Engineer: The target is a bacterial DUF4177 domain-containing protein: MTAWEHRTVVVGRGRNADSTPGDWQVDFGDGEVLVGLQTVLDYYGSREWELVTLLPQSWAASSGQFGPWDITQYRAVFKRATPGSAGSNR

The starting design is a 90-residue minibinder: SNVSKDEVVSALQELMDDLKEKAEKTDDQALKLILQGLHQMVKYFFDNIESGNVSPNHPKVKAHLKQALAQVQLRMSSDVADELMEALSS

Folding the sequences together gives this model.
């Protein structure tokens, strides 16, 4: 029997230096940021996290550089097998 | 076609309660996290429509709300989600 561990991660839009919408990113809060959705997926995938789904979480309310009702954050749900639990039938 | 703000707000509140209840009762951790994410997504629409920040009759809001309801319909049976989807589509 496989036990699963799960994690949620917020993936948000950054801003470029010119205030235009930047790429999708995960900000760890310690100065390290994963920039680009592919980079985010590769980072978690290399640690054996499988993406279960991306759910929209928030939208821009005004026009400006983000269009009205453009998605500004996703909630990513990841899963991976818990080490040492796989294959136990006893 | 126009939907009543009060009816939409009431339906969204009921849907939020259903999502929270199902998330609390499920033993499937992935589904639990998805339902919690869907609860937050529905709450976003509830808050913005109830407060008058957006109209449920704006075509873009209606389209996004229908997409959110479709995500709910994929994960659970919900009479209120079905009825609201129908109302938004008429």
């Amino acid at each position: 029997m496989t036990a699963w561990e799960h994690r949620t991660v917020v993936v948000g839009r950054g801003r470029n230096a010119d205030s235009t919408p930047g790429d999708w990113q995960v900000d760890f809060g310690d100065g390290e940021v994963l920039v680009g959705l592919q980079t985010v997926l590769d980072y978690y995938g290399s640690r054996e996290w499988e993406l279960v789904t991306l759910l929209p979480q928030s939208w821009a309310a005004s026009s400006g550089q983000f269009g009205p009702w453009d998605i500004t954050q996703y909630r990513a749900v990841f899963k991976r097998a818990t080490p040492g639990s796989a294959g136990s039938n006893r | 076609s126009n939907v009543s703000k009060d009816e939409v707000v009431s339906a969204l509140q009921e849907l939020m309660d259903d999502l929270k209840e199902k998330a609390e009762k499920t033993d499937d951790q992935a589904l639990k996290l998805i339902l919690q994410g869907l609860h937050q997504m529905v709450k976003y629409f509830f808050d913005n429509i109830e407060s008058g920040n957006v109209s449920p009759n704006h075509p873009k809001v209606k389209a996004h709300l229908k997409q959110a309801l479709a995500q709910v319909q994929l994960r659970m049976s919900s009479d209120v989600a079905d009825e609201l989807m129908e109302a938004l589509s008429s």

Where do they meet?

Analyst: Binder helices 2 and 3 lie across target strands carrying H6, T53, L55 and W59, and a target loop carrying W69 and D70. Every structure and binding effect discussed here is computed, not measured. Substitutions are always in the binder, and the partners they touch belong to the target.

Engineer: The first variant has Y to T at position 44 and S to N at position 89. Y44 lies against S58, W59 and W69 and hydrogen-bonds to the W59 backbone, while S89 has no steady partner. What happens?

Analyst: It comes out about level in the prediction, so the start remains the running best. T44 touches only W59, and N89 stays free. Binder K60 gains a salt bridge to D70, which may offset the lost ring.

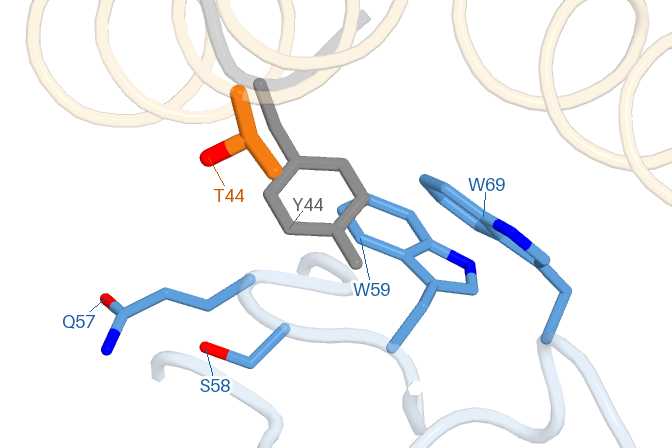
Y to T at position 44 beside target S58, W59 and W69, with the old side chain gray, the new one orange and target residues blue. Each close-up shows one of several predicted models, with close polar atoms joined by dashes; the discussion ignores those that don't recur across predictions.

Engineer: What about G to T at position 37, which grazes L55 and target R75, with V to F at position 54, a loop residue resting on W69?

Analyst: The pair is predicted to destabilize the complex, and no reliable pose emerges. Both add bulk, so crowding at either site is possible.

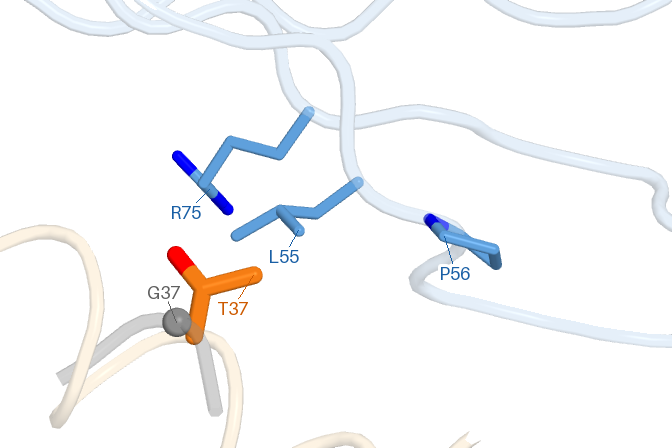
G to T at position 37, with target L55, P56 and R75.

Engineer: Take Q to N at position 29, K to V at 60, H to F at 64 and Q to M at 71. Q29 touches H6, K60 brushes P68 and W69, and Q71 brushes L55. H64 contacts W69 and bonds to its backbone.

Analyst: That variant is inferior by the score, and its placement is uncertain. Phenylalanine cannot make the histidine's hydrogen bond, though any of these substitutions could be responsible.

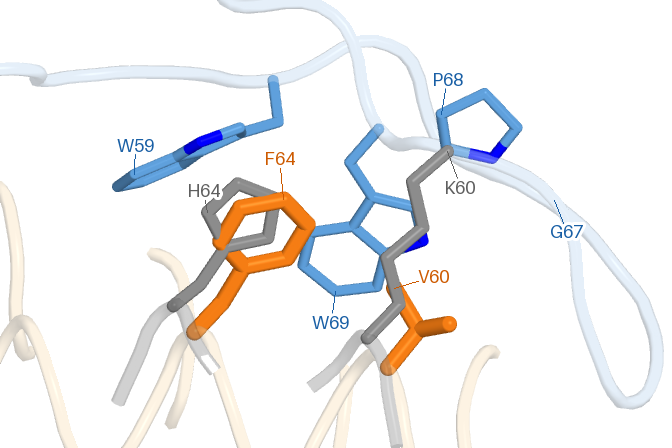
H to F at position 64 and K to V at 60, near target W59, P68 and W69.

Engineer: On helix 2, L33 sits against H6, T8 and V77, and I34 against T53. How do L to Y at position 33 and I to K at 34 fare?

Analyst: They are expected to reduce affinity, and the binder finds no dependable position. A large ring and a charge may suit this strand surface less well than aliphatic side chains.

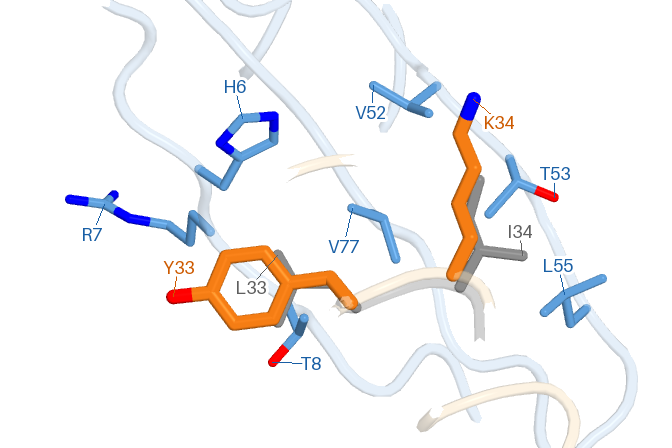
L to Y at position 33 and I to K at 34, facing target H6, T8, T53 and V77.

Engineer: And L to F at position 38, which skims L55, with F to Y at 45, which leans on W59 and W69?

Analyst: These come out behind in the prediction, without a trustworthy pose. The tryptophans may leave little room for a hydroxyl, or F38 may be too big.

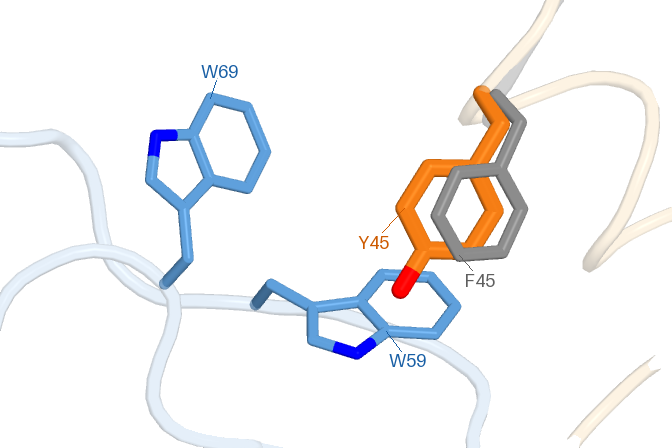
F to Y at position 45, beside target W59 and W69.

Engineer: Suppose we take Y to H at position 44 and V to H at 54. Both old residues touch W69, and Y44 also engages S58 and W59.

Analyst: The variant is inferior by the score, and its docking is unresolved. Since threonine is tolerated at 44, losing the tyrosine seems an unlikely sole cause.

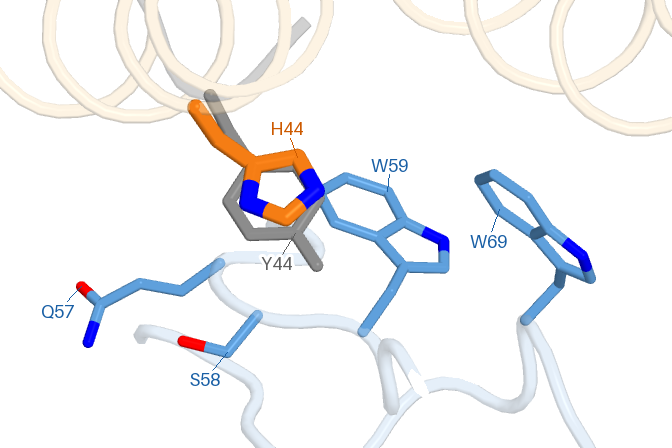
Y to H at position 44, with target S58, W59 and W69.

Engineer: Next is A to L at position 30, where alanine hardly reaches H6, with Y to N at 44, again replacing the ring against S58, W59 and W69.

Analyst: This is predicted to stabilize the complex and becomes the running best. L30 packs against H6 and V52, plausibly filling space that alanine leaves empty. N44 keeps S58 and W59, and binder K60 engages W69 and D70, although binder L33 loses V77 and I34 loses T53. The substitutions cannot be credited separately.

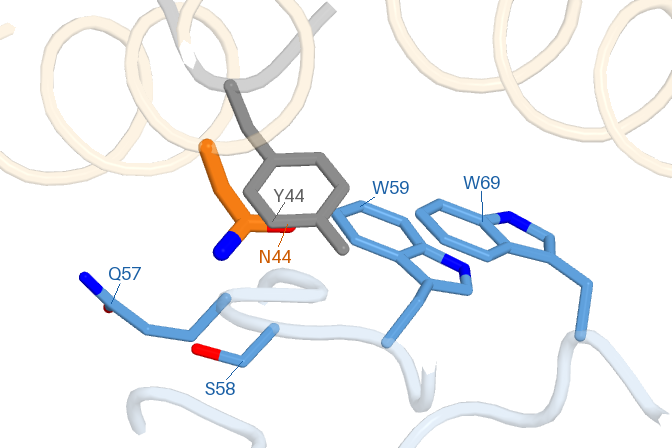
Y to N at position 44, near target S58, W59 and W69.

Engineer: From there, what of L to Y at position 30, now against H6 and V52, and V to Y at 54, against W69?

Analyst: They come out far behind in the prediction, with no convincing pose. Every ring tried at 54 accompanies a setback, suggesting tight space, but always alongside another substitution.

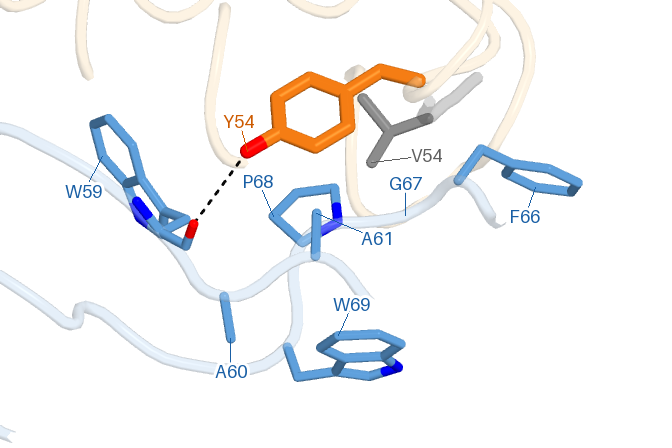
V to Y at position 54, among target W59, P68 and W69.

Engineer: Consider L to Y at position 33, which touches H6 and T8, with N to D at 44, which touches S58 and W59.

Analyst: Affinity is expected to fall sharply. Y33 keeps both partners, but D44 loses S58 and binder M41 loses W59. A negative charge may be costly to bury beside that tryptophan, though Y33 remains a suspect too.

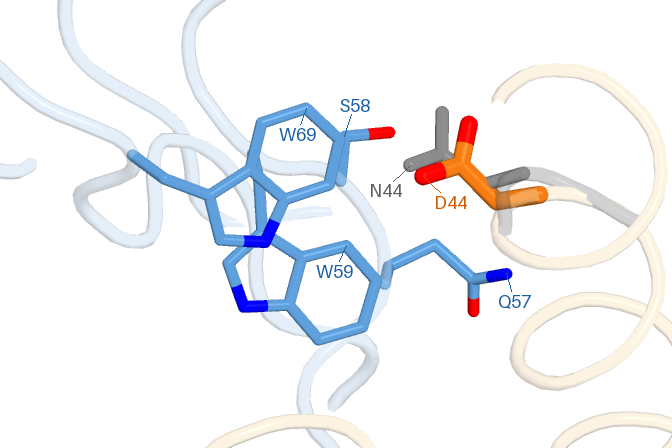
N to D at position 44, with target Q57, S58 and W59.

Engineer: Now L to T at position 33, I to M at 34, L to I at 38 and F to L at 45. L33 contacts H6 and T8, I34 and L38 graze L55, and F45 spans W59 and W69.

Analyst: The set is far inferior by the score. T33 trades T8 for V77, M34 reaches T53 and V77, I38 still grazes L55, and L45 keeps only W59. The smaller side chains at 33 and 45 may pack less snugly.

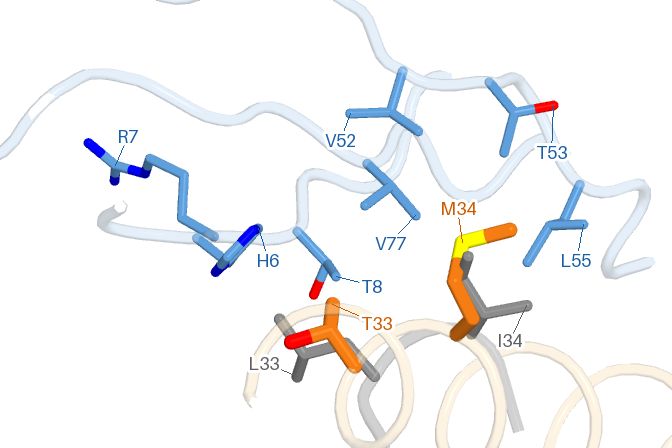
L to T at position 33 and I to M at 34, by target H6, T8, T53 and V77.

Engineer: How about I to M at position 34, Q to H at 40, N to H at 53 and H to L at 64? I34 lightly touches L55, Q40 grazes Q57 and target R75, and N53 grazes the A61 loop. H64 packs and hydrogen-bonds with both tryptophans.

Analyst: They are predicted to destabilize the complex greatly, leaving its geometry in doubt. Like phenylalanine, leucine removes the polar group at 64, which may matter.

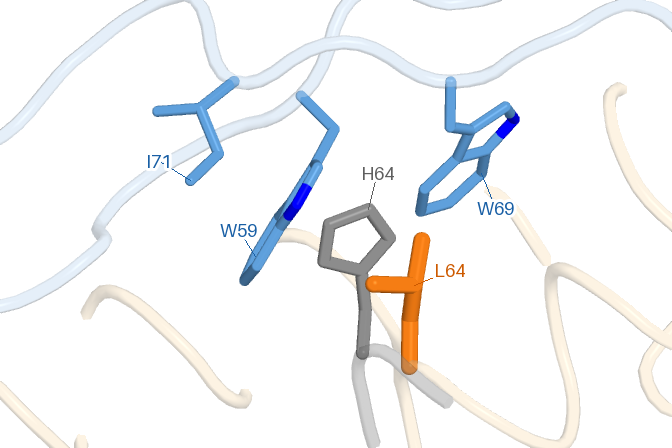
H to L at position 64, beside target W59, W69 and I71.

Engineer: Then there is F to M at position 45, against W59 and W69, with G to W at 52, which has no lasting contact.

Analyst: This pair is expected to enhance affinity and is carried forward. M45 holds only W59, but W52 reaches A61, as does binder N48. Binder I34 regains T53, and N44 swaps packing on W59 for a bond to its backbone. The wider footprint may explain the gain.

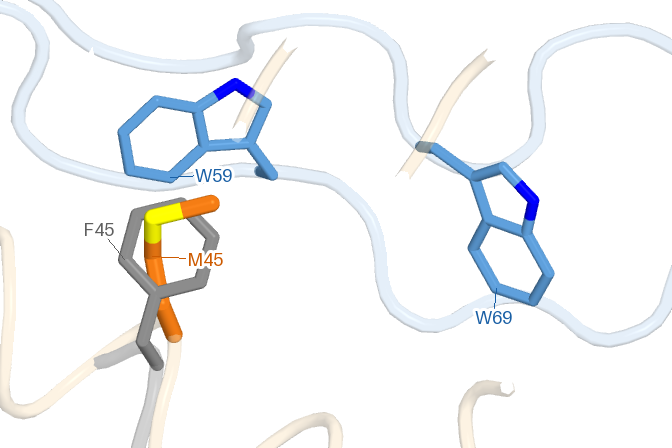
F to M at position 45, with target W59 and W69.

Engineer: What follows from Q to T at position 29, on H6, and N to Y at 44, which touches S58 and bonds to the W59 backbone?

Analyst: The variant falls far behind in the prediction. T29 keeps H6, and Y44 keeps the asparagine's contacts while adding packing on W59. Binder N48 loses A61, but the contacts hardly explain so large a drop.

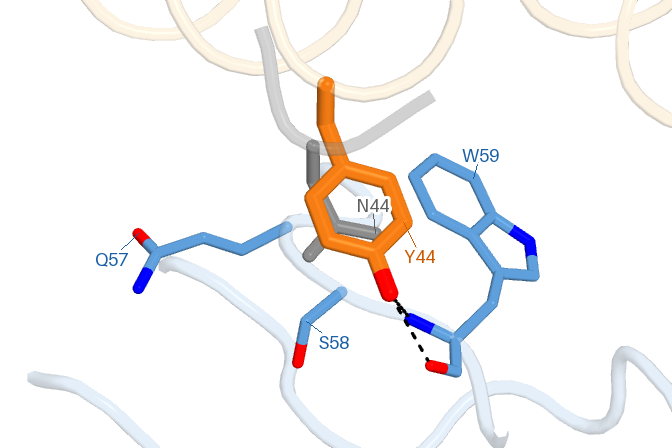
N to Y at position 44, near target Q57, S58 and W59.

Engineer: Take G to V at position 37, just short of L55, Q57 and target R75, with N to R at 53, which has no steady partner.

Analyst: By the score it is much inferior, and no pose is well supported. That leaves no way to tell which substitution is responsible.

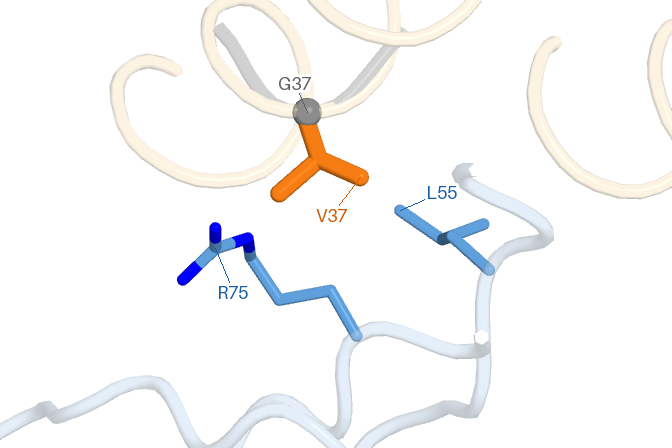
G to V at position 37, facing target L55 and R75.

Engineer: And N to R at that free position 53 with H to N at 64, where histidine packs and bonds with W59 and W69?

Analyst: Expected affinity is about unchanged, and the running best stays. R53 finds no partner. N64 loses packing on W69 but keeps both hydrogen bonds, which probably lets it stand in for histidine. Binder Q67 gains P56, while K60 loses a bond to the P68 backbone.

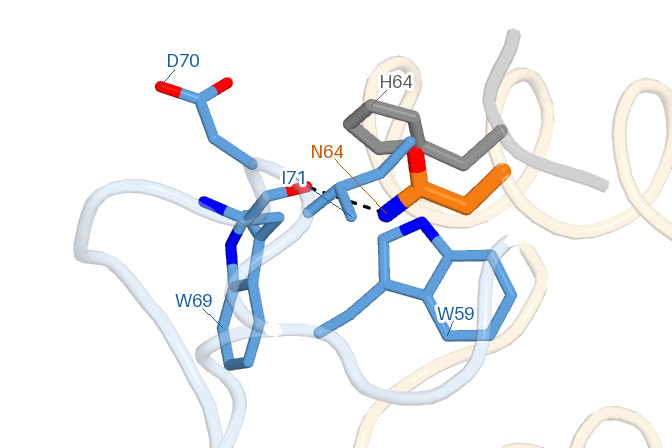
H to N at position 64, among target W59, W69, D70 and I71.

Engineer: What if G to V at position 37, near L55, Q57 and target R75, comes with Q to M at 67, which brushes P56 and I71?

Analyst: That comes out ahead in the prediction, making a new running best. V37 packs on L55 and target R75, plausibly filling a gap, while M67 only grazes I71. Binder M45 gains W69, H64 gains I71 and Q71 gains L55, though contacts with T53 are lost. V37 is also in a much poorer variant, so its effect apparently depends on context.

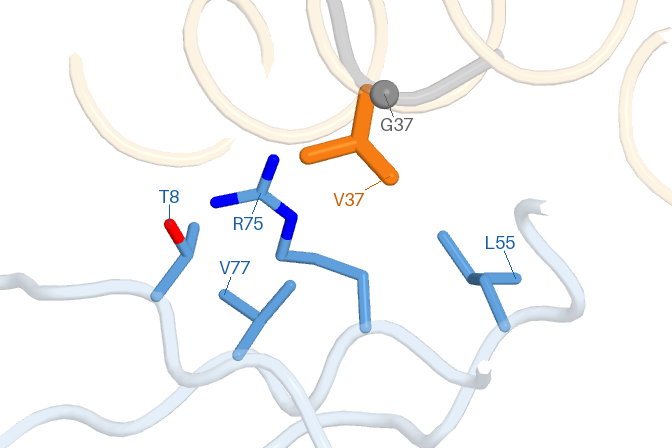
G to V at position 37, with target T8, L55, R75 and V77.

Engineer: Next come L to K at position 30, K to M at 60, Q to M at 71 and R to V at 75. L30 covers H6 and V52, K60 touches W69 and pairs with D70, Q71 touches L55, and binder R75 skims T53 and L55.

Analyst: Strong destabilization of the complex is predicted, with no secure pose. Methionine cannot form the salt bridge, and lysine brings charge to a hydrophobic contact. Either could contribute.

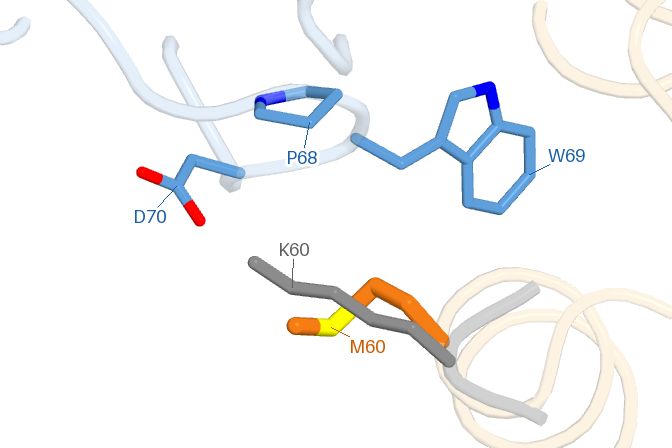
K to M at position 60, overlaid on the earlier design's pose, with target P68, W69 and D70.

Engineer: Consider Q to K at position 29, Q to D at 40, N to H at 57 and H to N at 64. Q29 grazes H6, Q40 grazes Q57, and N57 is free. H64 bonds to W59 and packs on W59, W69 and I71.

Analyst: This is superior by the score and takes over as the running best. K29, D40 and H57 add no contacts. N64 loses I71 but hydrogen-bonds to both W59 and the W69 backbone. Binder N44 leaves S58 and W59 for the Q57 backbone, I49 reaches W69, and binder R75 bonds to T53. These shifts may help, but N64 is also in a level variant and cannot take sole credit.

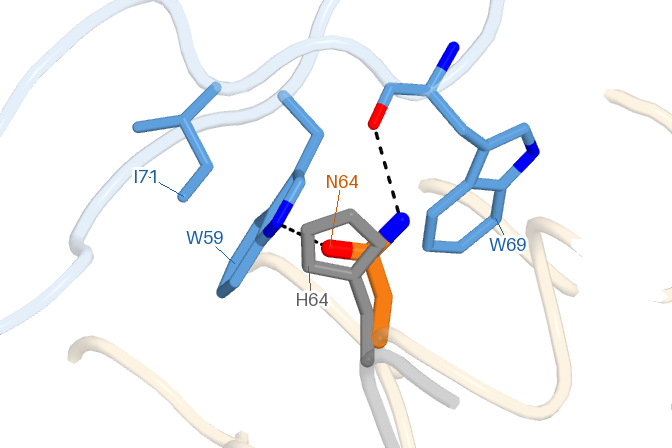
H to N at position 64, beside target W59, W69 and I71.

Engineer: What about L to I at position 33, against H6, R7 and T8, with M to H at 45, against W59 and W69?

Analyst: They are expected to reduce affinity substantially. I33 keeps only H6 and H45 only W59, while binder I49 and N64 lose packing on W69. Isoleucine's early branch may shorten its reach, and polar histidine may suit the tryptophans poorly.

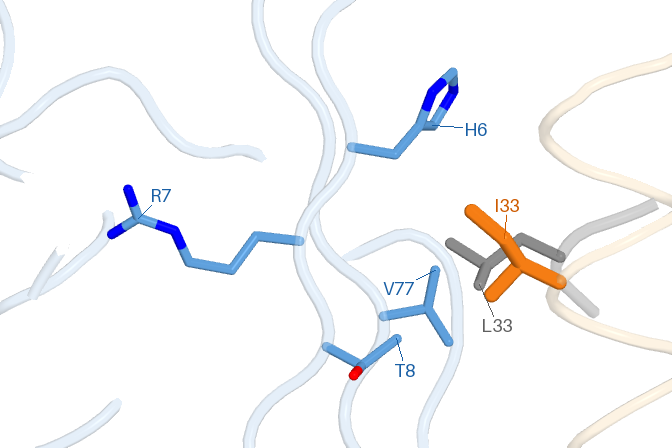
L to I at position 33, facing target H6, R7, T8 and V77.

Engineer: Which design is best overall?

Analyst: The one that adds K29, D40, H57 and N64 to L30, V37, N44, M45, W52 and M67. It comes out far ahead of the start in the prediction, with a confidently modelled interface: SNVSKDEVVSALQELMDDLKEKAEKTDDKLLKLILQVLHDMVKNMFDNIESWNVSPHHPKVKANLKMALAQVQLRMSSDVADELMEALSS

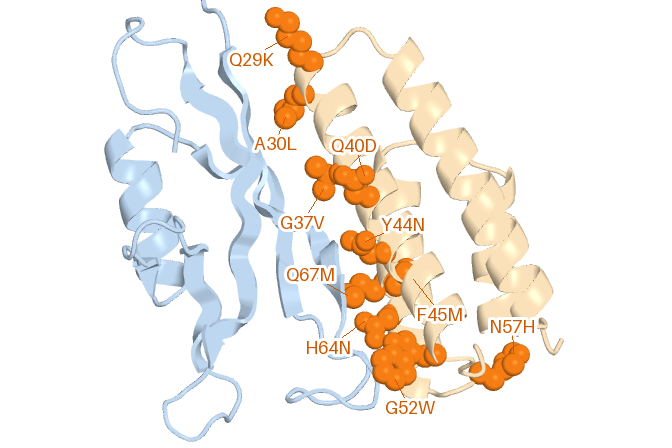
The final complex, target pale blue and binder pale orange, with side chains that differ from the start as orange spheres.

Engineer: So what does this target want from a binder?

Analyst: The predictions favor a mostly hydrophobic face on helix 2. Binder L30 and L33 cover the H6 end of the site, and V37 and L38 meet L55. Flexible M41 and M45 lie on W59, while M45, I49 and V61 surround W69. W52 extends to A61, and M67 sits on P56 and I71.

They also favor specific polar partners: a small, neutral N44 near the strand backbone, K60 for D70, a hydrogen-bonding histidine or asparagine at 64, and binder R75 for T53.

They lean against replacing L33, rings at 54, nonpolar residues at 60 or 64, lysine or tyrosine at 30, aspartate at 44 and polar rings at 45. Every variant combines substitutions, so these preferences remain inferences.